Engineer: The target is the Sm domain of probable small nuclear ribonucleoprotein Sm D1 from Caenorhabditis elegans: KLVRFLMKLSHETVNIELKNGTQVSGTIMGVDVAMNTHLRAVSMTVKNKEPVKLDTLSIRGNNIRYIILPDPL

The starting binder is an antibody Fv: VH: EVQLVQSGAEVKKPGSSVKVSCKASGYSFLGDILHWVRQAPGQGLEWIGEIQPVLDSIKYNQKFKDRATLTVDKSTSTAYMELSSLRSEDTAVYYCAREGPEAYHFALGVWGQGTLVTVSS VL: DIQMTQSPSSVSASVGDRVTITCKASQSIDDYLAWYQQKPGKSPKLLIYKANNRASGVPSRFSDSGSGTDFTLTISSLQPEDFATYFCQQSYSEPPTFGGGTKVEIK

Backbone model:
């Protein structure tokens, strides 16, 4: 159910915490049924390190702890 | 332009190992998922596994998980695939290929030129 | 593993012909299908990804149709540079798997 909702979110900017504690901010380009998530305009922060900017990032769904969505409206 | 350049052809004896390199140029290696795929002479394509350097993520086709090892040297933007305990049926062209955002999570948009590995006694 | 079955295994055609290649998945893969072109001695080249999306630089004569289990690649007017082997690939489920290929030859 959550995956199906996320699959409809294109162009939304989200924050993702990975299971290893890495924080990712980026704009969704696509999400599949396994929660594999493709992002653009990415800022990625490994714990206790400076953020890294990436043009794009692909995240396998099994690495995701949770996704923080923007408020509606 | 994005390019993947692989090491040269190898001839190996059964039971030995081979390590194929794949060097990326023209783009940031870190956010991409790199795949390894092989093609036996006159046959179709078979997925070996994938590695994503920025997340230290590695996945293997179960068929190869006991014999294949994928690594990356981030400082040189070079990926490696090592296959051990070689058999004659491992004779194939081995490709590295990039899964990135333009051809994201479904497709391999950039391919190396291939490395022929011949296993014979 | 999801099995990908291509037909025909080969087709003989002339320049200007419409060529149709079929790919069937053993279970639904939604639209997670890609098509590749491979010429002798060369690496595969991506033509279409996530069904219906042509890769950059791919001519509009290449198109695909279908979803779920049955997919068709169409070359609307065959050109001399299109004689090659074509592979489908699913990426819905691990491991990603490929069809056996369809060789398009000069008649």
């Amino acid at each position: 159910k959550l995956v199906r909702f996320l699959m409809k979110l294109s162009h939304e900017t989200v924050n993702i915490e990975l299971k290893n504690g890495t924080q990712v901010s980026g704009t969704i380009m696509g999400v599949d049924v396994a929660m594999n998530t493709h992002l653009r305009a990415v800022s990625m922060t490994v714990k206790n390190k400076e953020p890294v900017k990436l043009d794009t990032l692909s995240i396998r769904g099994n690495n995701i702890r949770y996704i923080i969505l923007p408020d509606p409206l | 332009e994005v390019q993947l350049v692989q090491s040269g052809a190898e001839v190996k004896k059964p039971g030995s190992s081979v390590k194929v390199s794949c060097k990326a140029s023209g783009y940031s290696f870190l956010g991409d998922i790199l795949h390894w795929v092989r093609q036996a002479p006159g046959q179709g394509l078979e997925w070996i596994g994938e590695i994503q350097p920025v997340l230290d993520s590695i996945k293997y086709n179960q068929k190869f998980k006991d014999r294949a090892t994928l690594t990356v040297d981030k400082s040189t933007s070079t990926a490696y695939m090592e296959l051990s305990s070689l058999r004659s049926e491992d004779t194939a062209v081995y490709y590295c290929a990039r899964e990135g955002p333009e051809a994201y999570h479904f497709a391999l948009g950039v391919w190396g030129q291939g490395t022929l590995v011949t296993v014979s006694s | 593993d999801i099995q990908m079955t291509q037909s025909p295994s080969s087709v003989s055609a002339s320049v200007g012909d419409r060529v149709t290649i079929t790919c069937k998945a053993s279970q639904s893969i939604d639209d997670y299908l890609a098509w590749y072109q491979q010429k002798p001695g060369k690496s595969p080249k991506l033509l279409i990804y996530k069904a219906n999306n042509r890769a950059s630089g791919v001519p509009s004569r290449f198109s695909d149709s279908g979803s779920g289990t049955d997919f068709t690649l169409t070359i609307s007017s065959l050109q001399p540079e299109d004689f090659a082997t074509y592979f489908c690939q699913q990426s819905y489920s691990e491991p990603p798997t490929f069809g056996g290929g369809t060789k398009v030859e000069i008649k």

Where is the site?

Analyst: Mostly on strands, with neighboring loop and helix residues. The structures and outcomes here are all computed predictions, untested by experiment. Binder residues carry HC or LC, for heavy or light chain, and the rest are the target's. Numbering is sequential along each chain.

Engineer: HC Asp32 has no steady contact, and HC Ser57 grazes Asn63. Is HC Asp32His/Ser57Glu an improvement?

Analyst: No, it's predicted to be on par, so the start remains the working design. The histidine hydrogen-bonds to Thr56 and the glutamate meets Asn63, but packing lost elsewhere may offset that.

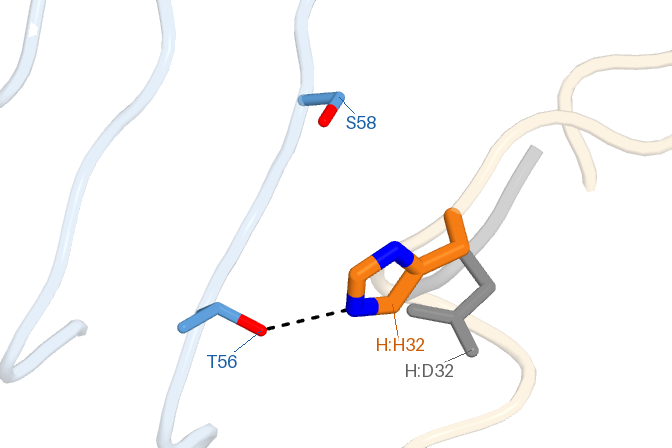
HC Asp32His near Thr56 and Ser58, with the old side chain gray, the new orange and target residues blue. Each close-up shows one of several predicted models, with close polar atoms joined by dashes; the discussion ignores those that don't recur across predictions.

Engineer: HC Glu99 salt-bridges Arg60, HC Pro101 rests on Thr56, HC Tyr104 grazes Met29, and HC Phe29 lacks steady contact. Should HC Phe29Leu/Glu99Leu/Pro101Gly/Tyr104Asn change binding?

Analyst: Yes, for the worse, in the prediction. No reliable pose emerges, so contacts can't explain why.

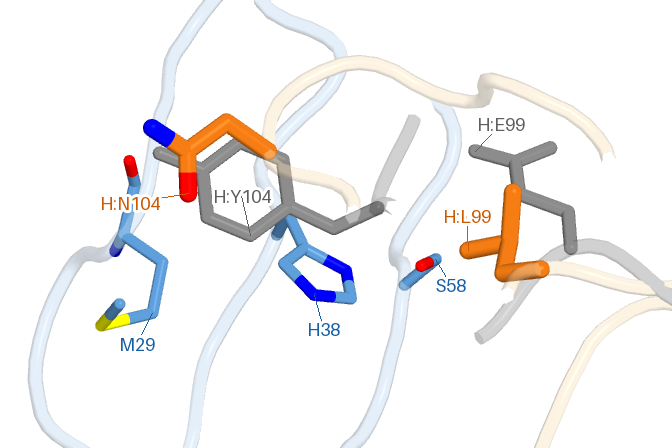
HC Tyr104Asn and Glu99Leu near Met29, His38 and Ser58, with the old binder overlaid.

Engineer: HC Ile33 lies against Ser58 and Arg60, and HC Pro101 against Thr56. Does HC Ile33Leu/Pro101Phe make a better binder?

Analyst: Yes, it's predicted to, and it becomes the working design. Both positions keep their partners, the new ring adds His38, and HC Phe106 settles against target Asp32 and His38. Aromatic packing plausibly helps, though neither mutation is isolated.

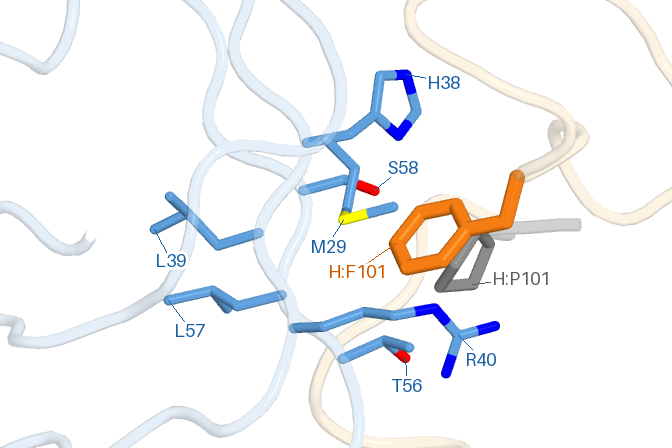
HC Pro101Phe near Met29, His38 and Thr56.

Engineer: HC Gln52 hydrogen-bonds to Ser58's backbone, and HC Tyr104 now covers Met29, Gly30 and Val31. Is HC Gln52Glu/Tyr104Gly an improvement?

Analyst: No, a predicted step backward. The glutamate merely rests on Ser58, while the glycine bonds backbone to backbone with Met29. Losing the glutamine's bond and LC Tyr32's hold on Val33 may contribute.

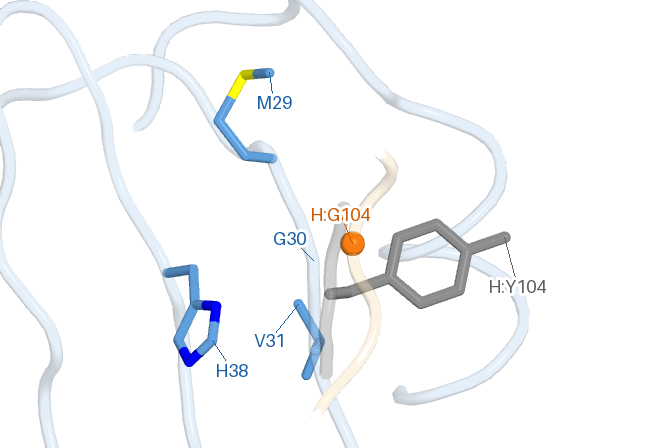
HC Tyr104Gly near Met29, Gly30 and Val31.

Engineer: HC Asp32 now hydrogen-bonds to Thr56, and HC Ser57 still skims Asn63. Should HC Asp32His/Ser57Glu leave binding intact here, or change it?

Analyst: Leave it intact, by prediction. Histidine keeps the Thr56 bond and glutamate bonds to Asn63, perhaps balancing HC Glu99's lost bond to His38.

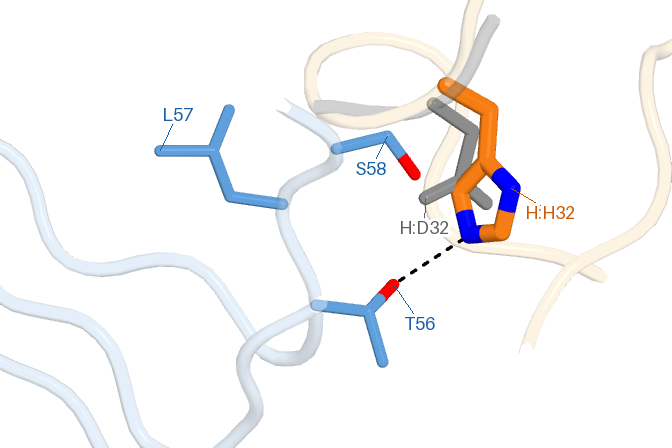
HC Asp32His near Thr56, Leu57 and Ser58.

Engineer: HC Gly31 pairs backbones with Ser58, and HC Phe101 contacts His38 and Thr56. HC Phe106 covers target Asp32, Asn36 and His38, while LC Tyr32 holds target Asp32 and Val33. Does HC Gly31Phe/Phe101His/Phe106Gln with LC Tyr32Leu make a better binder?

Analyst: No, a worse one, as modelled. The pose shifts: HC Phe31 reaches Met44 and Leu54, histidine bonds to Thr56, glutamine bonds to target Asp32 and His38, and leucine hardly reaches that aspartate. The new bonds may not repay the lost rings.

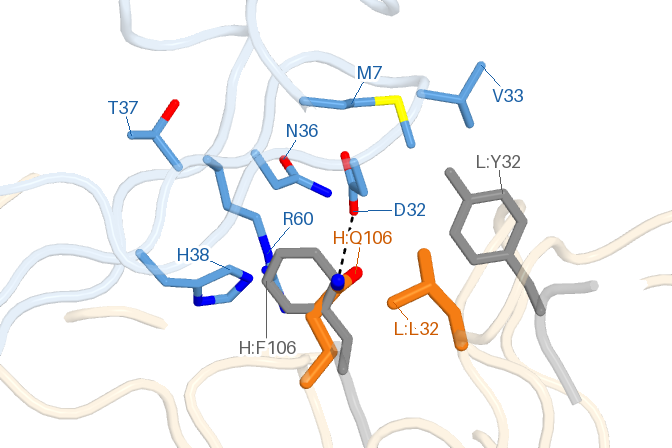
HC Phe106Gln and LC Tyr32Leu near target Asp32, Val33 and His38.

Engineer: HC Ser28 brushes Leu54 through Thr56. HC Glu50 and HC Glu99 salt-bridge Arg60, the latter also touching His38, as HC Phe106 does. Is HC Ser28Asn/Glu50Asp/Glu99Trp/Phe106Tyr an improvement?

Analyst: No, it's computed to be on par. In a shifted pose, aspartate keeps its salt bridge and tryptophan only skims His38. Hydrogen bonds from asparagine to Thr56 and tyrosine to Val31's backbone may compensate.

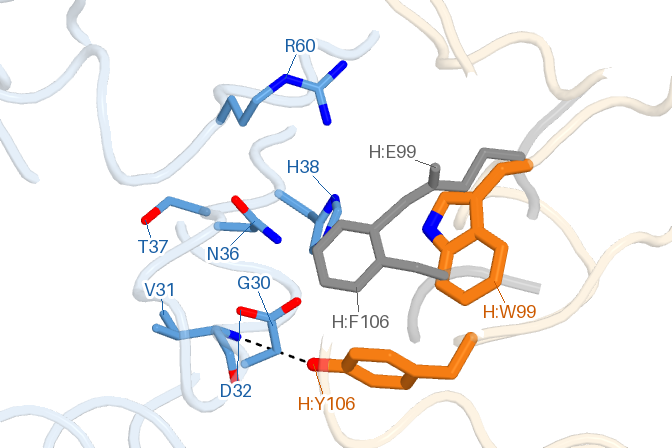
HC Phe106Tyr and Glu99Trp near Val31, His38 and Arg60.

Engineer: HC Asp32 bonds to Thr56, and HC Tyr104 covers Met29 through Val31. Should HC Asp32His/Tyr104Asp change binding?

Analyst: Expect it to stay intact. Histidine retains the bond, while the new aspartate finds no steady partner, suggesting the tyrosine's packing is dispensable.

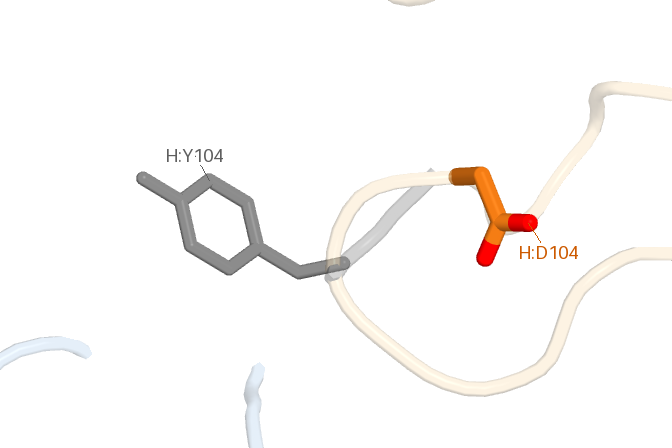
HC Tyr104Asp, with the old binder overlaid on the new pose.

Engineer: With HC Gln52 bonded to Ser58 and that same tyrosine patch in place, does HC Gln52Glu/Tyr104Asn make a better binder?

Analyst: No, a far worse one, by prediction. The new residues bond to the backbones of Ser58 and Val31 respectively, but HC Asp32 releases Thr56 and LC Tyr32 releases Val33. Burying a charge beside Ser58 might be costly.

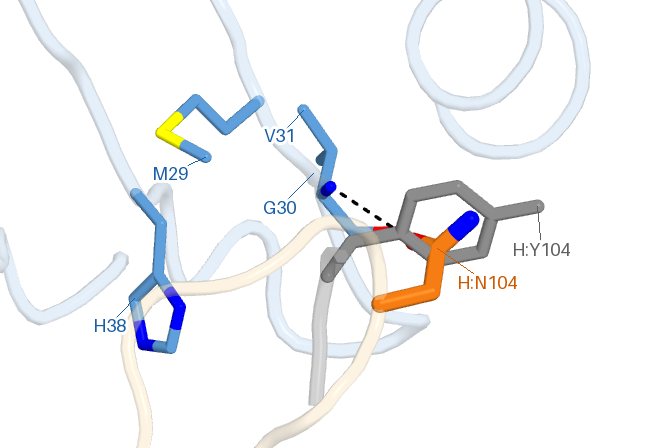
HC Tyr104Asn near Met29, Gly30 and Val31.

Engineer: HC Glu99 engages Arg60 and His38, and HC Gly100 grazes His38. Is HC Glu99Leu/Gly100Leu an improvement?

Analyst: No, a modelled step backward. Neither leucine makes firm contact, and HC Phe106 slips off target Asp32 and His38. The lost salt bridge may matter when little compensates for it.

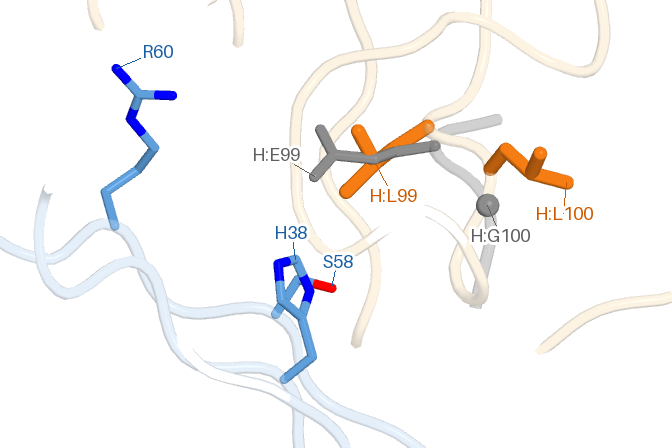
HC Glu99Leu/Gly100Leu near His38, Ser58 and Arg60.

Engineer: HC Asp32 bonds to Thr56, HC Lys59 sits near like-charged Arg60, HC His105 brushes His38, and LC Tyr32 holds target Asp32 and Val33. Should HC Asp32Ser/Lys59Tyr/His105Ile with LC Tyr32Ile change binding?

Analyst: Expect a change for the worse. The pose moves, with HC Tyr59 meeting Arg60 and Asn62, and HC Ile105 meeting Met29 and His38. But serine drops Thr56 and LC Ile32 drops Val33, possibly outweighing the relieved repulsion.

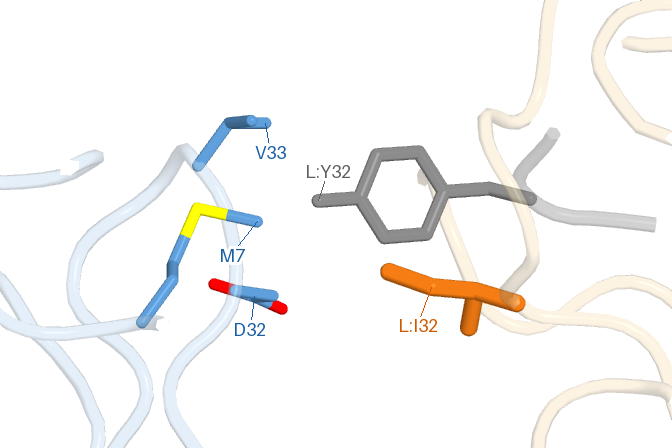
LC Tyr32Ile near target Met7, Asp32 and Val33.

Engineer: HC Leu55 touches Leu18, and HC Phe106 covers target Asp32, Asn36 and His38. Does HC Leu55Val/Phe106Arg make a better binder?

Analyst: No, it's predicted to be far worse. Valine keeps Leu18, and arginine salt-bridges target Asp32 but approaches Arg60. Repulsion and the missing ring may drive the accompanying pose shift, in which HC Gly31 loses its bond to Ser58.

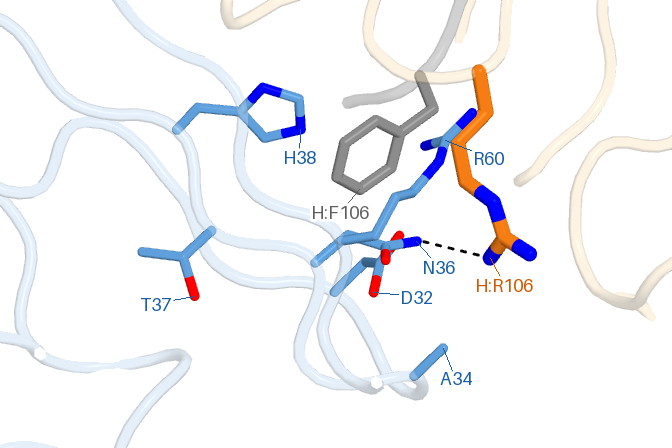
HC Phe106Arg near target Asp32, His38 and Arg60.

Engineer: HC Leu34 has no lasting target contact. Is HC Leu34Met an improvement?

Analyst: No, this variant is modelled on par. Methionine also stays off the target, and contact changes elsewhere apparently cancel.

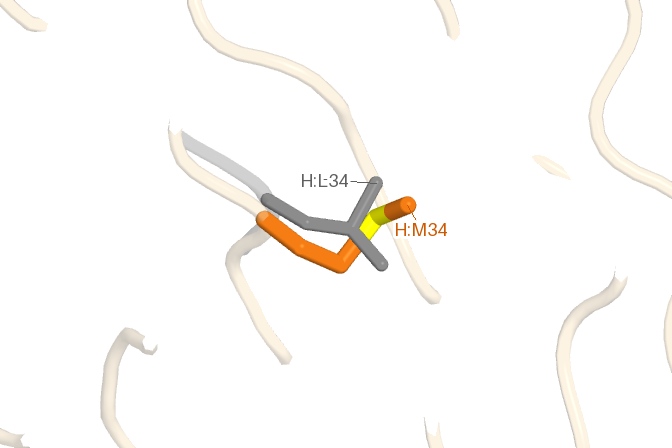
HC Leu34Met in close-up.

Engineer: HC Gln52 bonds to Ser58, HC Glu99 engages His38 and Arg60, HC Ala103 skims Met29, Gly30 and His38, and HC Tyr104 covers Met29 through Val31. Should HC Gln52Glu/Glu99Leu/Ala103Asn/Tyr104Gly change binding?

Analyst: Probably for the worse, the prediction suggests. The pose shifts and the new glutamate finds Ile59 and Asn63, but the other replacements touch little or nothing. The missing Arg60 bridge may contribute.

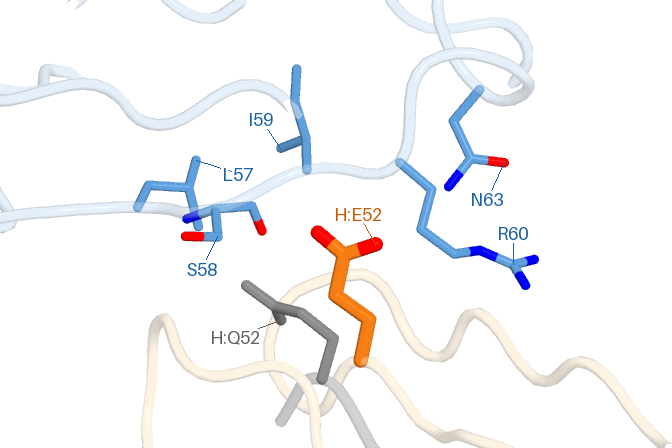
HC Gln52Glu near Ser58, Ile59 and Asn63.

Engineer: HC Ser57 grazes Asn63, HC Tyr104 covers Met29 through Val31, and HC Leu34 and LC Pro95 lack steady contacts. Does HC Leu34Met/Ser57Glu/Tyr104Asp with LC Pro95Thr make a better binder?

Analyst: Yes, by prediction, and it becomes the working design. Glutamate rests against Asn63, aspartate only brushes the tyrosine's patch, and HC Phe101 gains Met29, perhaps using the freed space. Methionine and threonine stay off the target. No single mutation can take the credit.

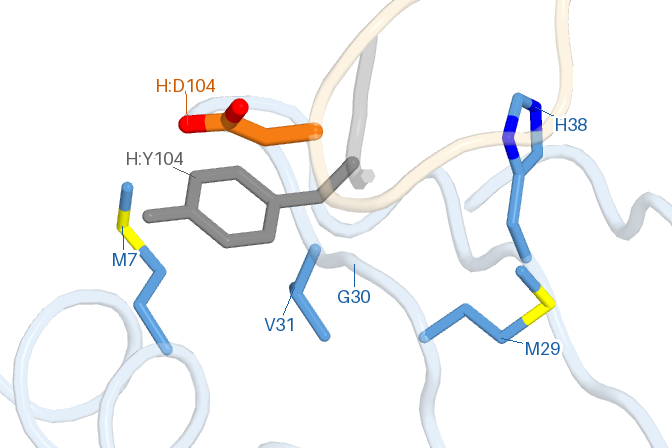
HC Tyr104Asp near Met29, Gly30 and Val31.

Engineer: HC Ala107 has no steady target partner. Is HC Ala107Val an improvement?

Analyst: Yes, a slight predicted improvement, and it's kept. Valine has no partner either, but HC Phe101 gains Gly30, HC Phe106 gains Thr37, and LC Glu94 bonds to Asn62, while bonds to Thr56 and His38 lapse. The effect is presumably indirect, through loop shape.

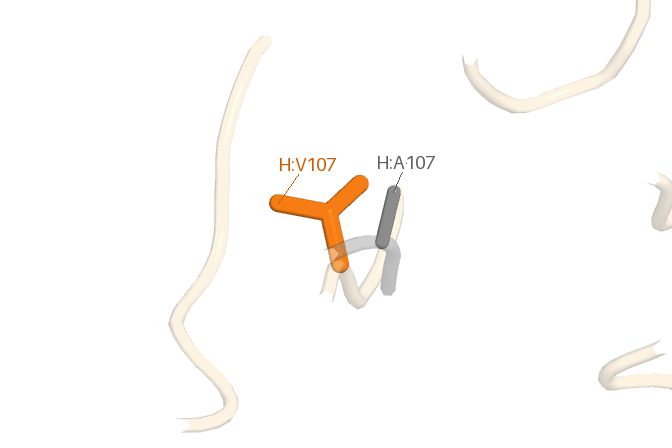
HC Ala107Val in close-up.

Engineer: Which design is best overall?

Analyst: That last variant, carrying HC Ile33Leu/Leu34Met/Ser57Glu/Pro101Phe/Tyr104Asp/Ala107Val and LC Pro95Thr. Its predicted binding is far better than the start's, with moderate confidence in the interface. Its sequence is: VH: EVQLVQSGAEVKKPGSSVKVSCKASGYSFLGDLMHWVRQAPGQGLEWIGEIQPVLDEIKYNQKFKDRATLTVDKSTSTAYMELSSLRSEDTAVYYCAREGFEADHFVLGVWGQGTLVTVSS VL: DIQMTQSPSSVSASVGDRVTITCKASQSIDDYLAWYQQKPGKSPKLLIYKANNRASGVPSRFSDSGSGTDFTLTISSLQPEDFATYFCQQSYSETPTFGGGTKVEIK

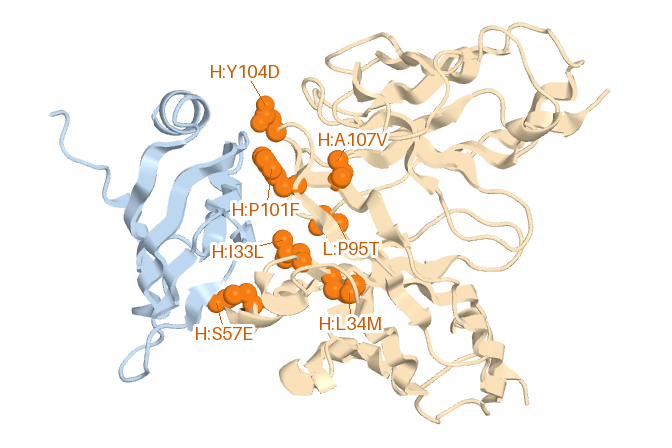
The final complex, target pale blue and binder pale orange, with mutated side chains as orange spheres.

Engineer: What does this target want from a binder?

Analyst: The predictions favor aromatic rings around His38, with HC Phe101 reaching Met29 and Gly30, and HC Phe106 covering target Asp32, Asn36 and Thr37. They favor acids facing Arg60, here HC Glu50 and HC Glu99, and neutral partners for Ser58's backbone, namely HC Gly31 and HC Gln52. LC Tyr32 and LC Tyr92 hold Val33, while aliphatic HC Val54 and HC Leu55 cover Met44, Leu54 and Leu18. HC position 104 needs no ring.

They disfavor variants carrying HC Gln52Glu, HC Glu99Leu, arginine or glutamine at HC position 106, or an aliphatic replacement for LC Tyr32, though each of these appears only alongside other mutations.